The target was hemerythrin from Campylobacter.

Target sequence: MLPKWDKIYSVHHGKIDNQHKKLFELAAKVEHIFDKPVHRDEIKALLTDFFNYMKYHFDDEEKYMQFICYPDFERHRQIHKEIIQSMIKIIQNIKTTNDLKEKLYIMVKKWLLEHILMKI

Starting binder sequence: MSSSASDFALALFQALLGLFDLLDNREASEEDIEARVRRAKREFRERYSDEDAREFDRAIDEAVRRFRRRRQ

The two are predicted to dock like this:
């Protein structure tokens, strides 16, 4: 069961919080379809939306961290890089349409566990 | 540090999904696959550094090798 957005996850920055909320919305869509028969194109669209928005979010978050001289910036940037590298490796191992859905769930779970738990 | 590493990841991700679609199509020939790979590598090389292009080539080739095992 994936966590839902909660104000406890706020980093007290409106733009970044809205980006986190959007990623939680995409995660909820992934969880909603996990046990349902869905067309391959819908799964691919969710994969693309999640990856694109996550990359956009990481880039924007890193710019903000640089602007404020965040003390743990380099560690946080390395975490972002590792998450992205993991997701690429996951996609490289796709075998079937059902595998796409499973990989999407793993990507979403990895983002939530590694990024949200490492609060800014 | 710049966002160019993130752009690399997005380009690779999109190329991998496109290749998965092509390889999931039972009617796609080996020539179709090779043409798609060649196009992806060319388009990437036109926009990114030689170092990134070599890494992209390696990642695409590995993905094709893995996808071809699925088709066998």
């Amino acid at each position: 069961m994936l966590p839902k957005w909660d104000k406890i996850y706020s980093v007290h920055h409106g733009k970044i919080d809205n980006q986190h909320k959007k990623l939680f919305e995409l995660a909820a869509k992934v969880e909603h379809i996990f046990d349902k028969p869905v067309h391959r194109d819908e799964i691919k669209a969710l994969l693309t939306d999640f990856f694109n928005y996550m990359k956009y979010h990481f880039d924007d978050e890193e710019k903000y961290m640089q602007f404020i001289c965040y003390p743990d910036f380099e560690r946080h940037r390395q975490i972002h890089k590792e998450i992205i590298q993991s997701m690429i490796k996951i996609i490289q191992n796709i075998k079937t349409t059902n595998d796409l859905k499973e990989k999407l769930y793993i990507m979403v779970k990895k983002w939530l566990l590694e990024h949200i738990l490492m609060k800014i | 540090m710049s966002s160019s590493a993130s752009d690399f990841a997005l380009a690779l991700f999109q190329a991998l999904l496109g290749l998965f679609d092509l390889l999931d199509n039972r009617e796609a020939s080996e020539e179709d696959i090779e043409a798609r790979v060649r196009r992806a590598k060319r388009e990437f090389r036109e926009r990114y550094s030689d170092e990134d292009a070599r890494e992209f080539d390696r990642a695409i080739d590995e993905a094709v090798r893995r996808f071809r095992r699925r088709r066998q």

All structures here were modeled, and every effect on binding is a prediction rather than a measurement.

## Round 1

The binder replacements D24Y/R66Q/F67D ranked lower than the starting design, which remained the parent sequence. They traded an acid for an aromatic ring in helix 1 and made helix 3 more negative. Neither design could be placed reliably on the target, so contacts offered no explanation.

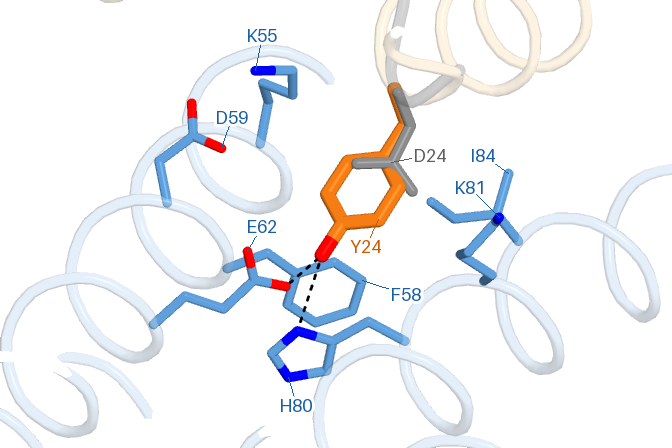
D24Y near target K55, F58 and I84, with the earlier binder overlaid on the new pose (old side chain gray, new one orange, target residues blue). Each close-up shows one of several predicted models, with close polar atoms joined by dashes; the text follows the consensus of the predictions, so the two can differ.

## Round 2

S6R/F13K/D21W/R66N was expected to hurt and was dropped. Helix 1 gained positive charges, one at the expense of a phenylalanine, but the binding mode was uncertain both before and after.

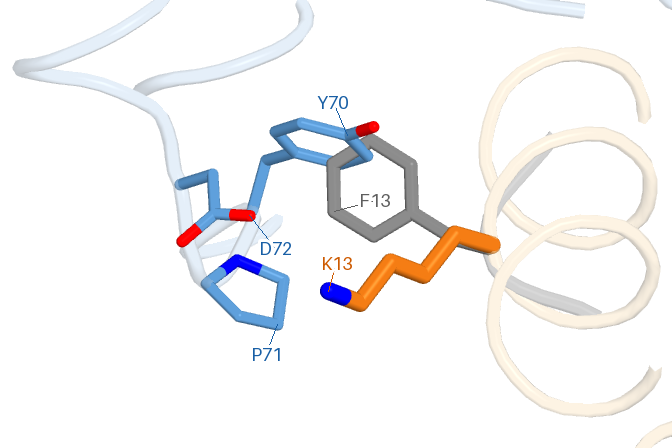
F13K near target Y70, P71 and D72, with the earlier binder overlaid on the new pose.

## Round 3

With L16M/F20Y/D24L, the design was less likely to bind, by the model. Altering two hydrophobic side chains on helix 1 and adding a third still produced no well-defined complex. The parent sequence was retained.

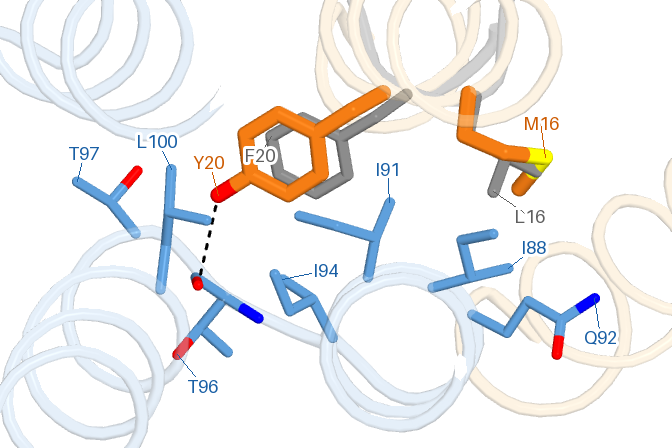
F20Y and L16M beside target I91, I94, T96 and L100.

## Round 4

A9I/F13G/N25D/F67Y was predicted to be harmful and was set aside. Glycine removed a large nonpolar surface and may have loosened helix 1, although there was no dependable interface against which to check that idea.

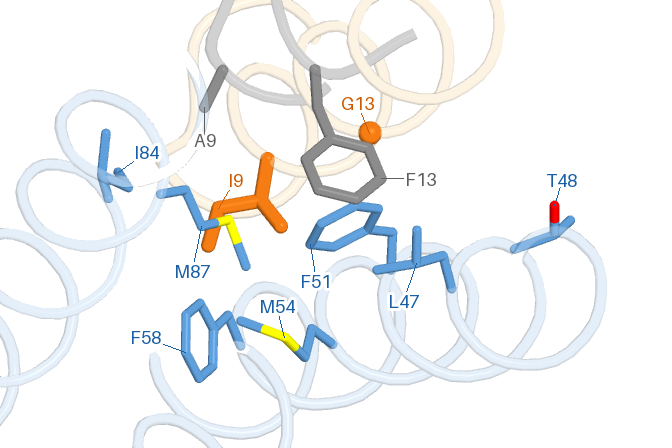
A9I and F13G beside target L47, F51, I84 and M87.

## Round 5

A5E/S6W/F67I ranked higher and became the parent sequence. The binder now adopted a definite position, with W6 on helix 1 resting against target F51, M54, K55, F58, I84 and M87. A broad indole ring can cover such a mostly hydrophobic patch far better than serine can.

Binder E5 only grazed target K81, I84 and Q85, and binder I67 made similarly faint contact with target I94 and K95. Tryptophan was therefore a plausible contributor, though it was not tested alone.

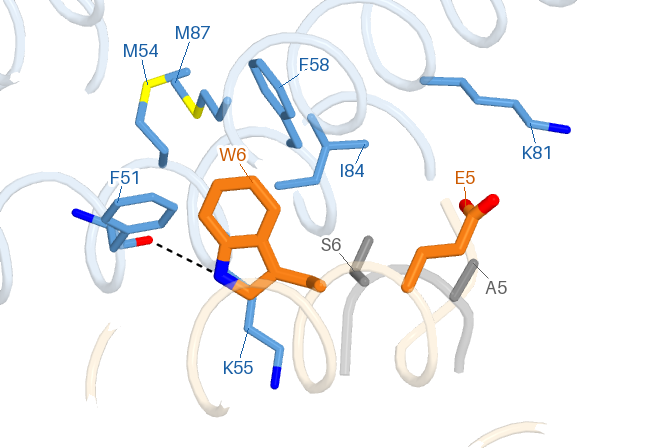
S6W and A5E with target F51, M54, F58, K81 and I84.

## Round 6

F13Q/L17R/D21S was predicted to destabilize the complex greatly and was discarded. In the parent sequence, F13 lay against target L47, F51 and I91, L17 met target K44 and L100, and D21 formed salt bridges with target R40 and K44. The variant had no reliable placement, perhaps because it gave up nonpolar surface and an acid while bringing a positive charge toward basic target residues.

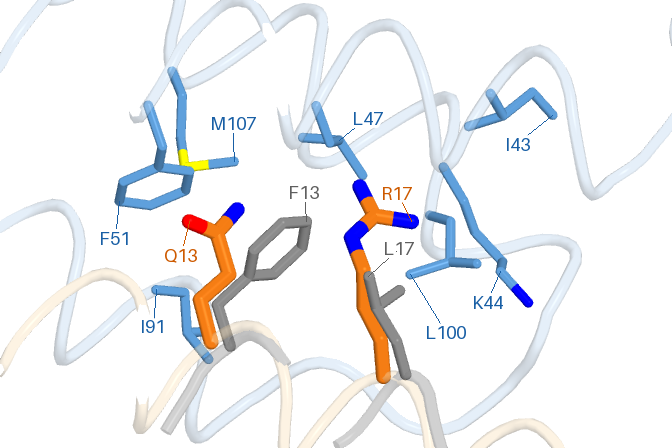
F13Q and L17R overlaid on the earlier pose, near target K44, L47, F51 and I91.

## Round 7

M1H/F13D/R66M ranked far lower, leaving the parent sequence in place. Binder M1 had only brushed the target, whereas R66 had hydrogen-bonded to target N93. The variant no longer docked convincingly. Burying aspartate among target L47, F51 and I91 would probably be costly, and methionine could not reproduce arginine's hydrogen bonding.

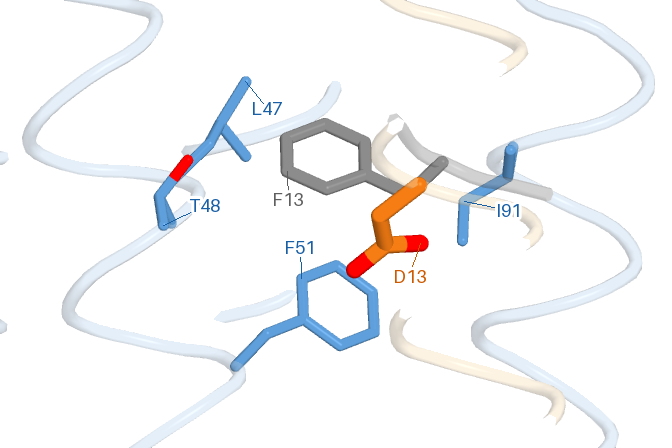
F13D overlaid on the earlier pose, near target L47, T48, F51 and I91.

## Round 8

A9L/L10F/F20L/A59K was expected to help and was carried forward. Where binder A9 had touched only target I88, leucine also reached F51, M87 and I91. Binder F10 settled against target F51 and K55, replacing a marginal leucine contact, while the smaller L20 kept target I94 and T96 but let go of K95.

On helix 3, K59 made a backbone hydrogen bond with target Q92, and binder E62 also bonded to that glutamine. Fuller hydrophobic coverage and these bonds may have outweighed the losses: binder W6 left target F51 and M87, and binder D7 lost its salt bridge to target K55.

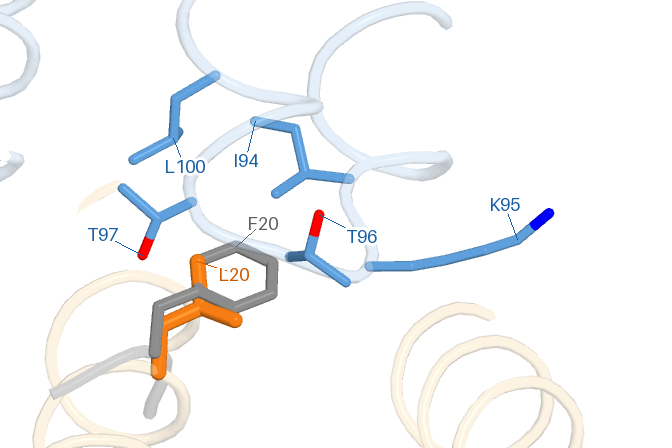
F20L beside target I94, K95 and T96.

## Round 9

W6L/L9V/N25E made binding less likely, by the model, and was not kept. Binder L6 touched the same target residues as tryptophan had, but with a smaller side chain, and V9 no longer reached target M87 or I91. Position 25 had no lasting contact either way. Thinner packing seemed the likely cost, despite a restored salt bridge from binder D7 to target K55.

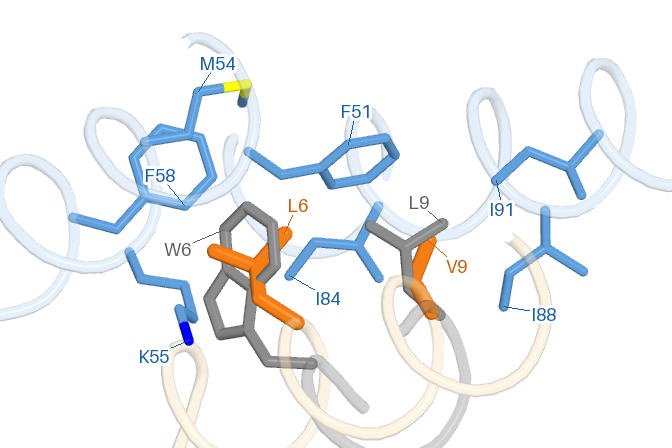
W6L and L9V with target F51, M54, F58, I84 and I88.

## Round 10

W6E/F8L/F13N/L17Y was predicted to be very harmful and was dropped. Binder W6 and F13 had covered nonpolar surface around target F58 and F51, respectively, which glutamate and asparagine would suit poorly. No trustworthy complex emerged, and the effects of changing binder F8, by target I88, and binder L17, by target K44 and L100, could not be separated out.

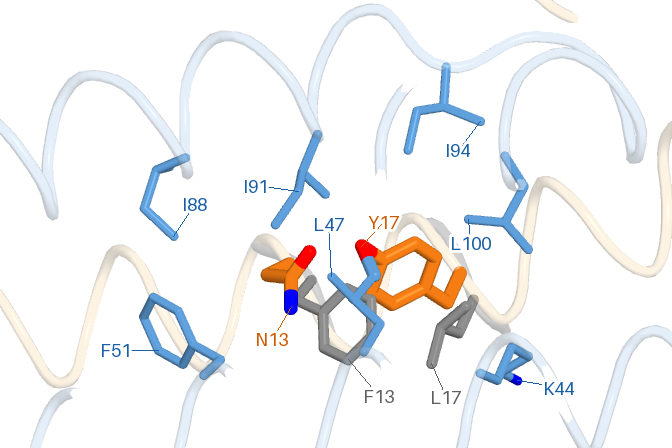
F13N and L17Y near target K44, L47, F51, I91 and L100.

## Round 11

M1L/W6E/L9F ranked far below the parent sequence, which stood. Binder M1 and W6 had both leaned on target F58 and I84, and the variant lacked a clear binding mode. Glutamate again put charge at a largely hydrophobic site, while phenylalanine may have been too bulky for the space that L9 had filled.

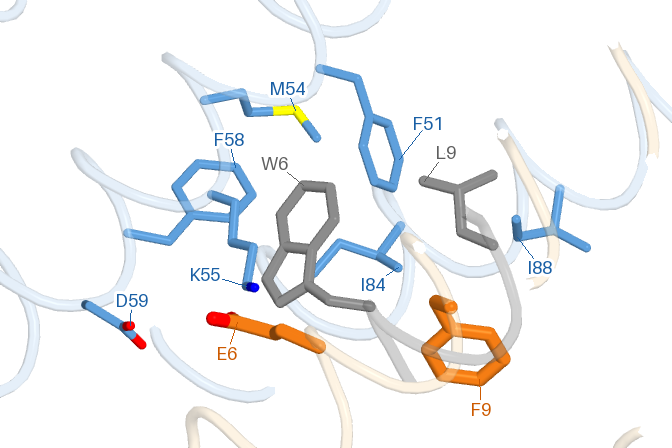
W6E and L9F near target F51, M54, F58, I84 and I88.

## Round 12

L17D/D24E/R70A was predicted to stabilize the complex and became the parent sequence. Binder L17 had rested on target K44 and L100; aspartate instead formed salt bridges with target R40 and K44, plus a backbone hydrogen bond with R40. An acid appeared well matched to this basic patch, although binder D21 lost its own bridge to K44.

The longer E24 gave up the salt bridge to target R40 but engaged target T97 more fully, adding packing and a bond to its backbone. Binder A70 still touched target K95, and removing arginine may have eased repulsion there.

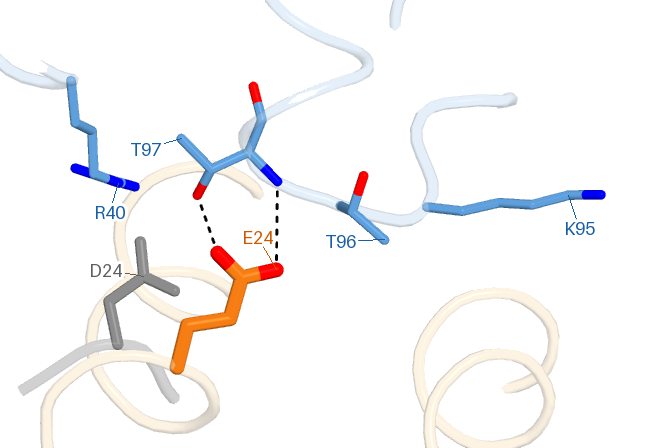
D24E beside target R40, K95, T96 and T97.

## Round 13

L20V/D21N/E24Y was expected to hurt considerably and was rejected. Binder L20 had sat against target I94 and T96, E24 had hydrogen-bonded to target T97, and D21 had scarcely met target R40. The variant's position was unresolved. Valine's shorter reach and the loss of acids near a basic surface could both have contributed.

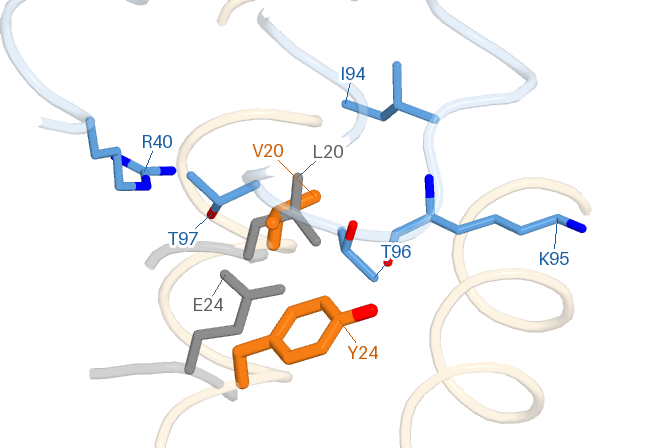
L20V and E24Y overlaid on the earlier pose, near target R40, I94, T96 and T97.

## Round 14

E5D/F8M/L16Y ranked lower and was not adopted. Binder D5 formed a salt bridge with target K81 but lost glutamate's hydrogen bond to Q85, while M8 stayed on target I88. Binder Y16 kept leucine's contacts and added a bond to the backbone of target Q92.

However, binder L12 lost its packing on target I91 and Q92, and W6 came off target M87. The larger tyrosine may have made its new contacts at its neighbors' expense.

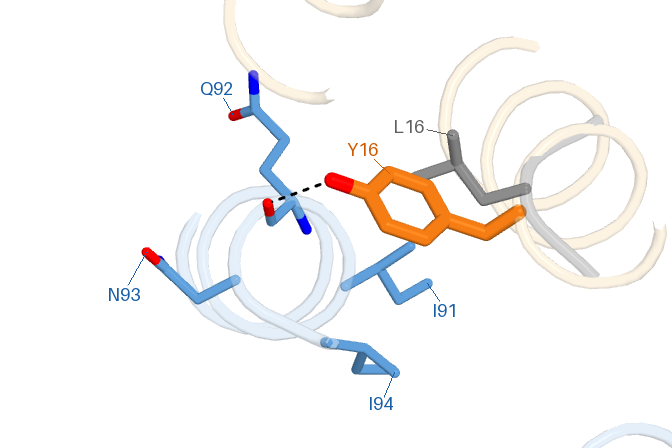
L16Y beside target I91, Q92, N93 and I94.

## Round 15

With L9V/F13D/R66T, the design was much less likely to bind, by the model, so the parent sequence was retained. Binder L9 and F13 had shared target F51 and I91, and R66 had hydrogen-bonded to target Q92 and N93. No credible arrangement remained, consistent with a penalty for shrinking one hydrophobic side chain and making the other charged.

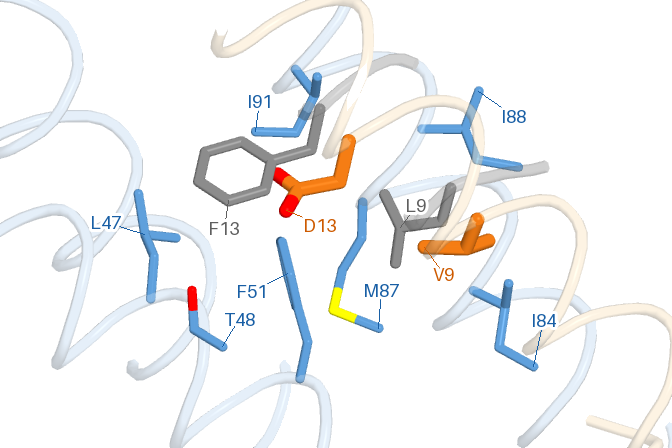
F13D and L9V overlaid on the earlier pose, near target L47, F51, M87 and I91.

## Round 16

D17Q/K59M/R66P was predicted to be harmful and was discarded. Neutral Q17 lost the salt bridges to target R40 and K44, though binder E24 and D21 took them up. Binder M59 made only a backbone hydrogen bond with target Q92. Binder P66 touched target K95 instead of bonding to Q92 and N93, and proline may also have distorted helix 3.

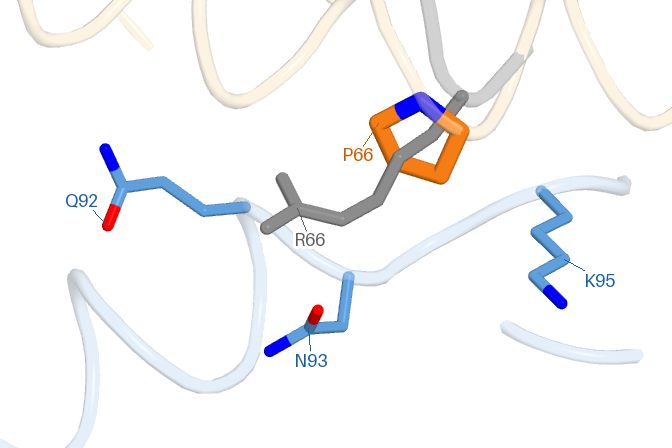
R66P beside target Q92, N93 and K95.

## Round 17

M1D/L20Y/N25E ranked far lower and was not kept. Binder positions 1 and 25 had little target contact before or after. Binder Y20 left target I94, reached R40 and K95, and bonded to the K95 backbone. Meanwhile, binder E5, L12 and L16 lost contacts with target Q85, Q92 and I91, respectively. Tyrosine may have shifted helix 1, but the contacts did not fully explain so large a drop.

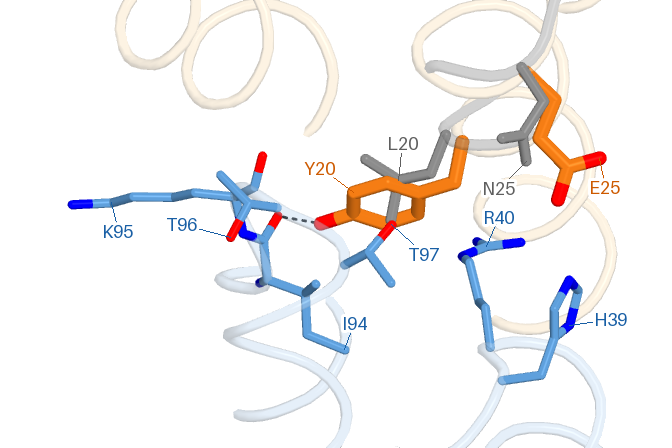
L20Y and N25E near target R40, I94, K95 and T96.

## Round 18

F8M/R66H/I67L was predicted to be helpful and was adopted. Binder M8 and L67 preserved packing on target I88 and K95, respectively. Binder H66 kept a hydrogen bond to target N93 but lost the one to the Q92 backbone. Binder L9 also left target I91, and K59 lost a hydrogen bond to target Q92, so the contacts did not account for the gain.

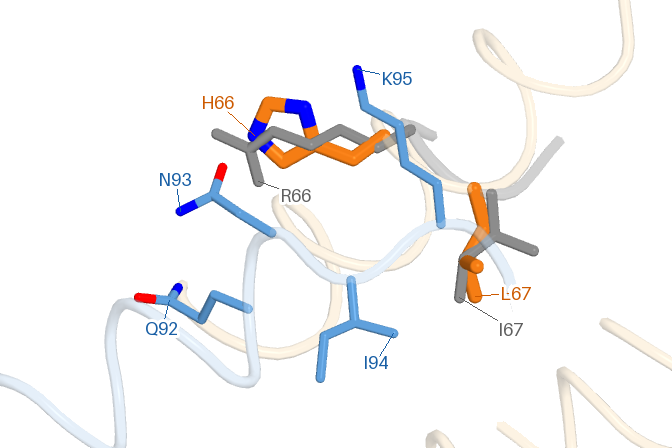
R66H and I67L beside target Q92, N93, I94 and K95.

## The resulting design

The round 18 design was the best overall, ranking far above the start and having a confidently modeled interface.

Final binder sequence: MSSSEWDMLFALFQALDGLLDLLENREASEEDIEARVRRAKREFRERYSDEDAREFDRKIDEAVRHLRRARQ

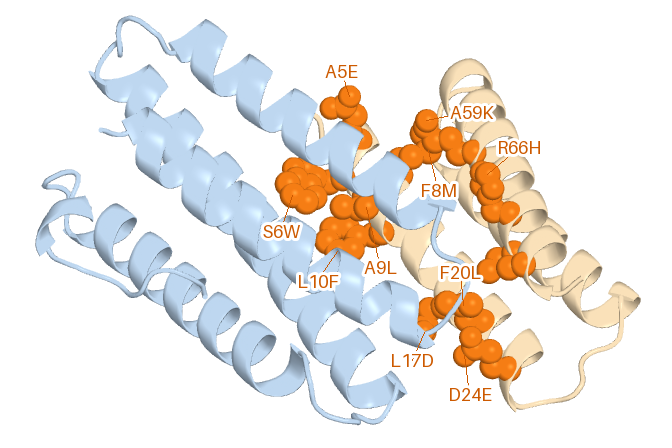
The whole final complex, with the target pale blue, the binder pale orange and side chains that differ from the start as orange spheres.

## What the predictions favored

The predictions favored a hydrophobic face on binder helix 1: tryptophan at 6 against target M54, F58, I84 and M87, with leucine at 9 and phenylalanines at 10 and 13 around target F51. Leucines at 12, 16 and 20 extended that face over target I91, I94 and T96.

Around it, the preferred contacts were polar. Binder acids at 17 and 21 faced the target's R40 and K44 patch, and glutamates at 5 and 24 bonded to target Q85 and T97. On helix 3, K59, E62 and H66 supplied hydrogen bonds to target Q92 or N93, while nonpolar L67 and A70 met target K95.

Because replacements always came in groups, each single-position preference remained an inference. The predictions argued most consistently against polar or charged residues at binder position 13 and glutamate at 6. They also disfavored variants with leucine at 6, valine at 9 or 20, proline at 66, or tyrosine at 16 or 20, even where tyrosine added a hydrogen bond.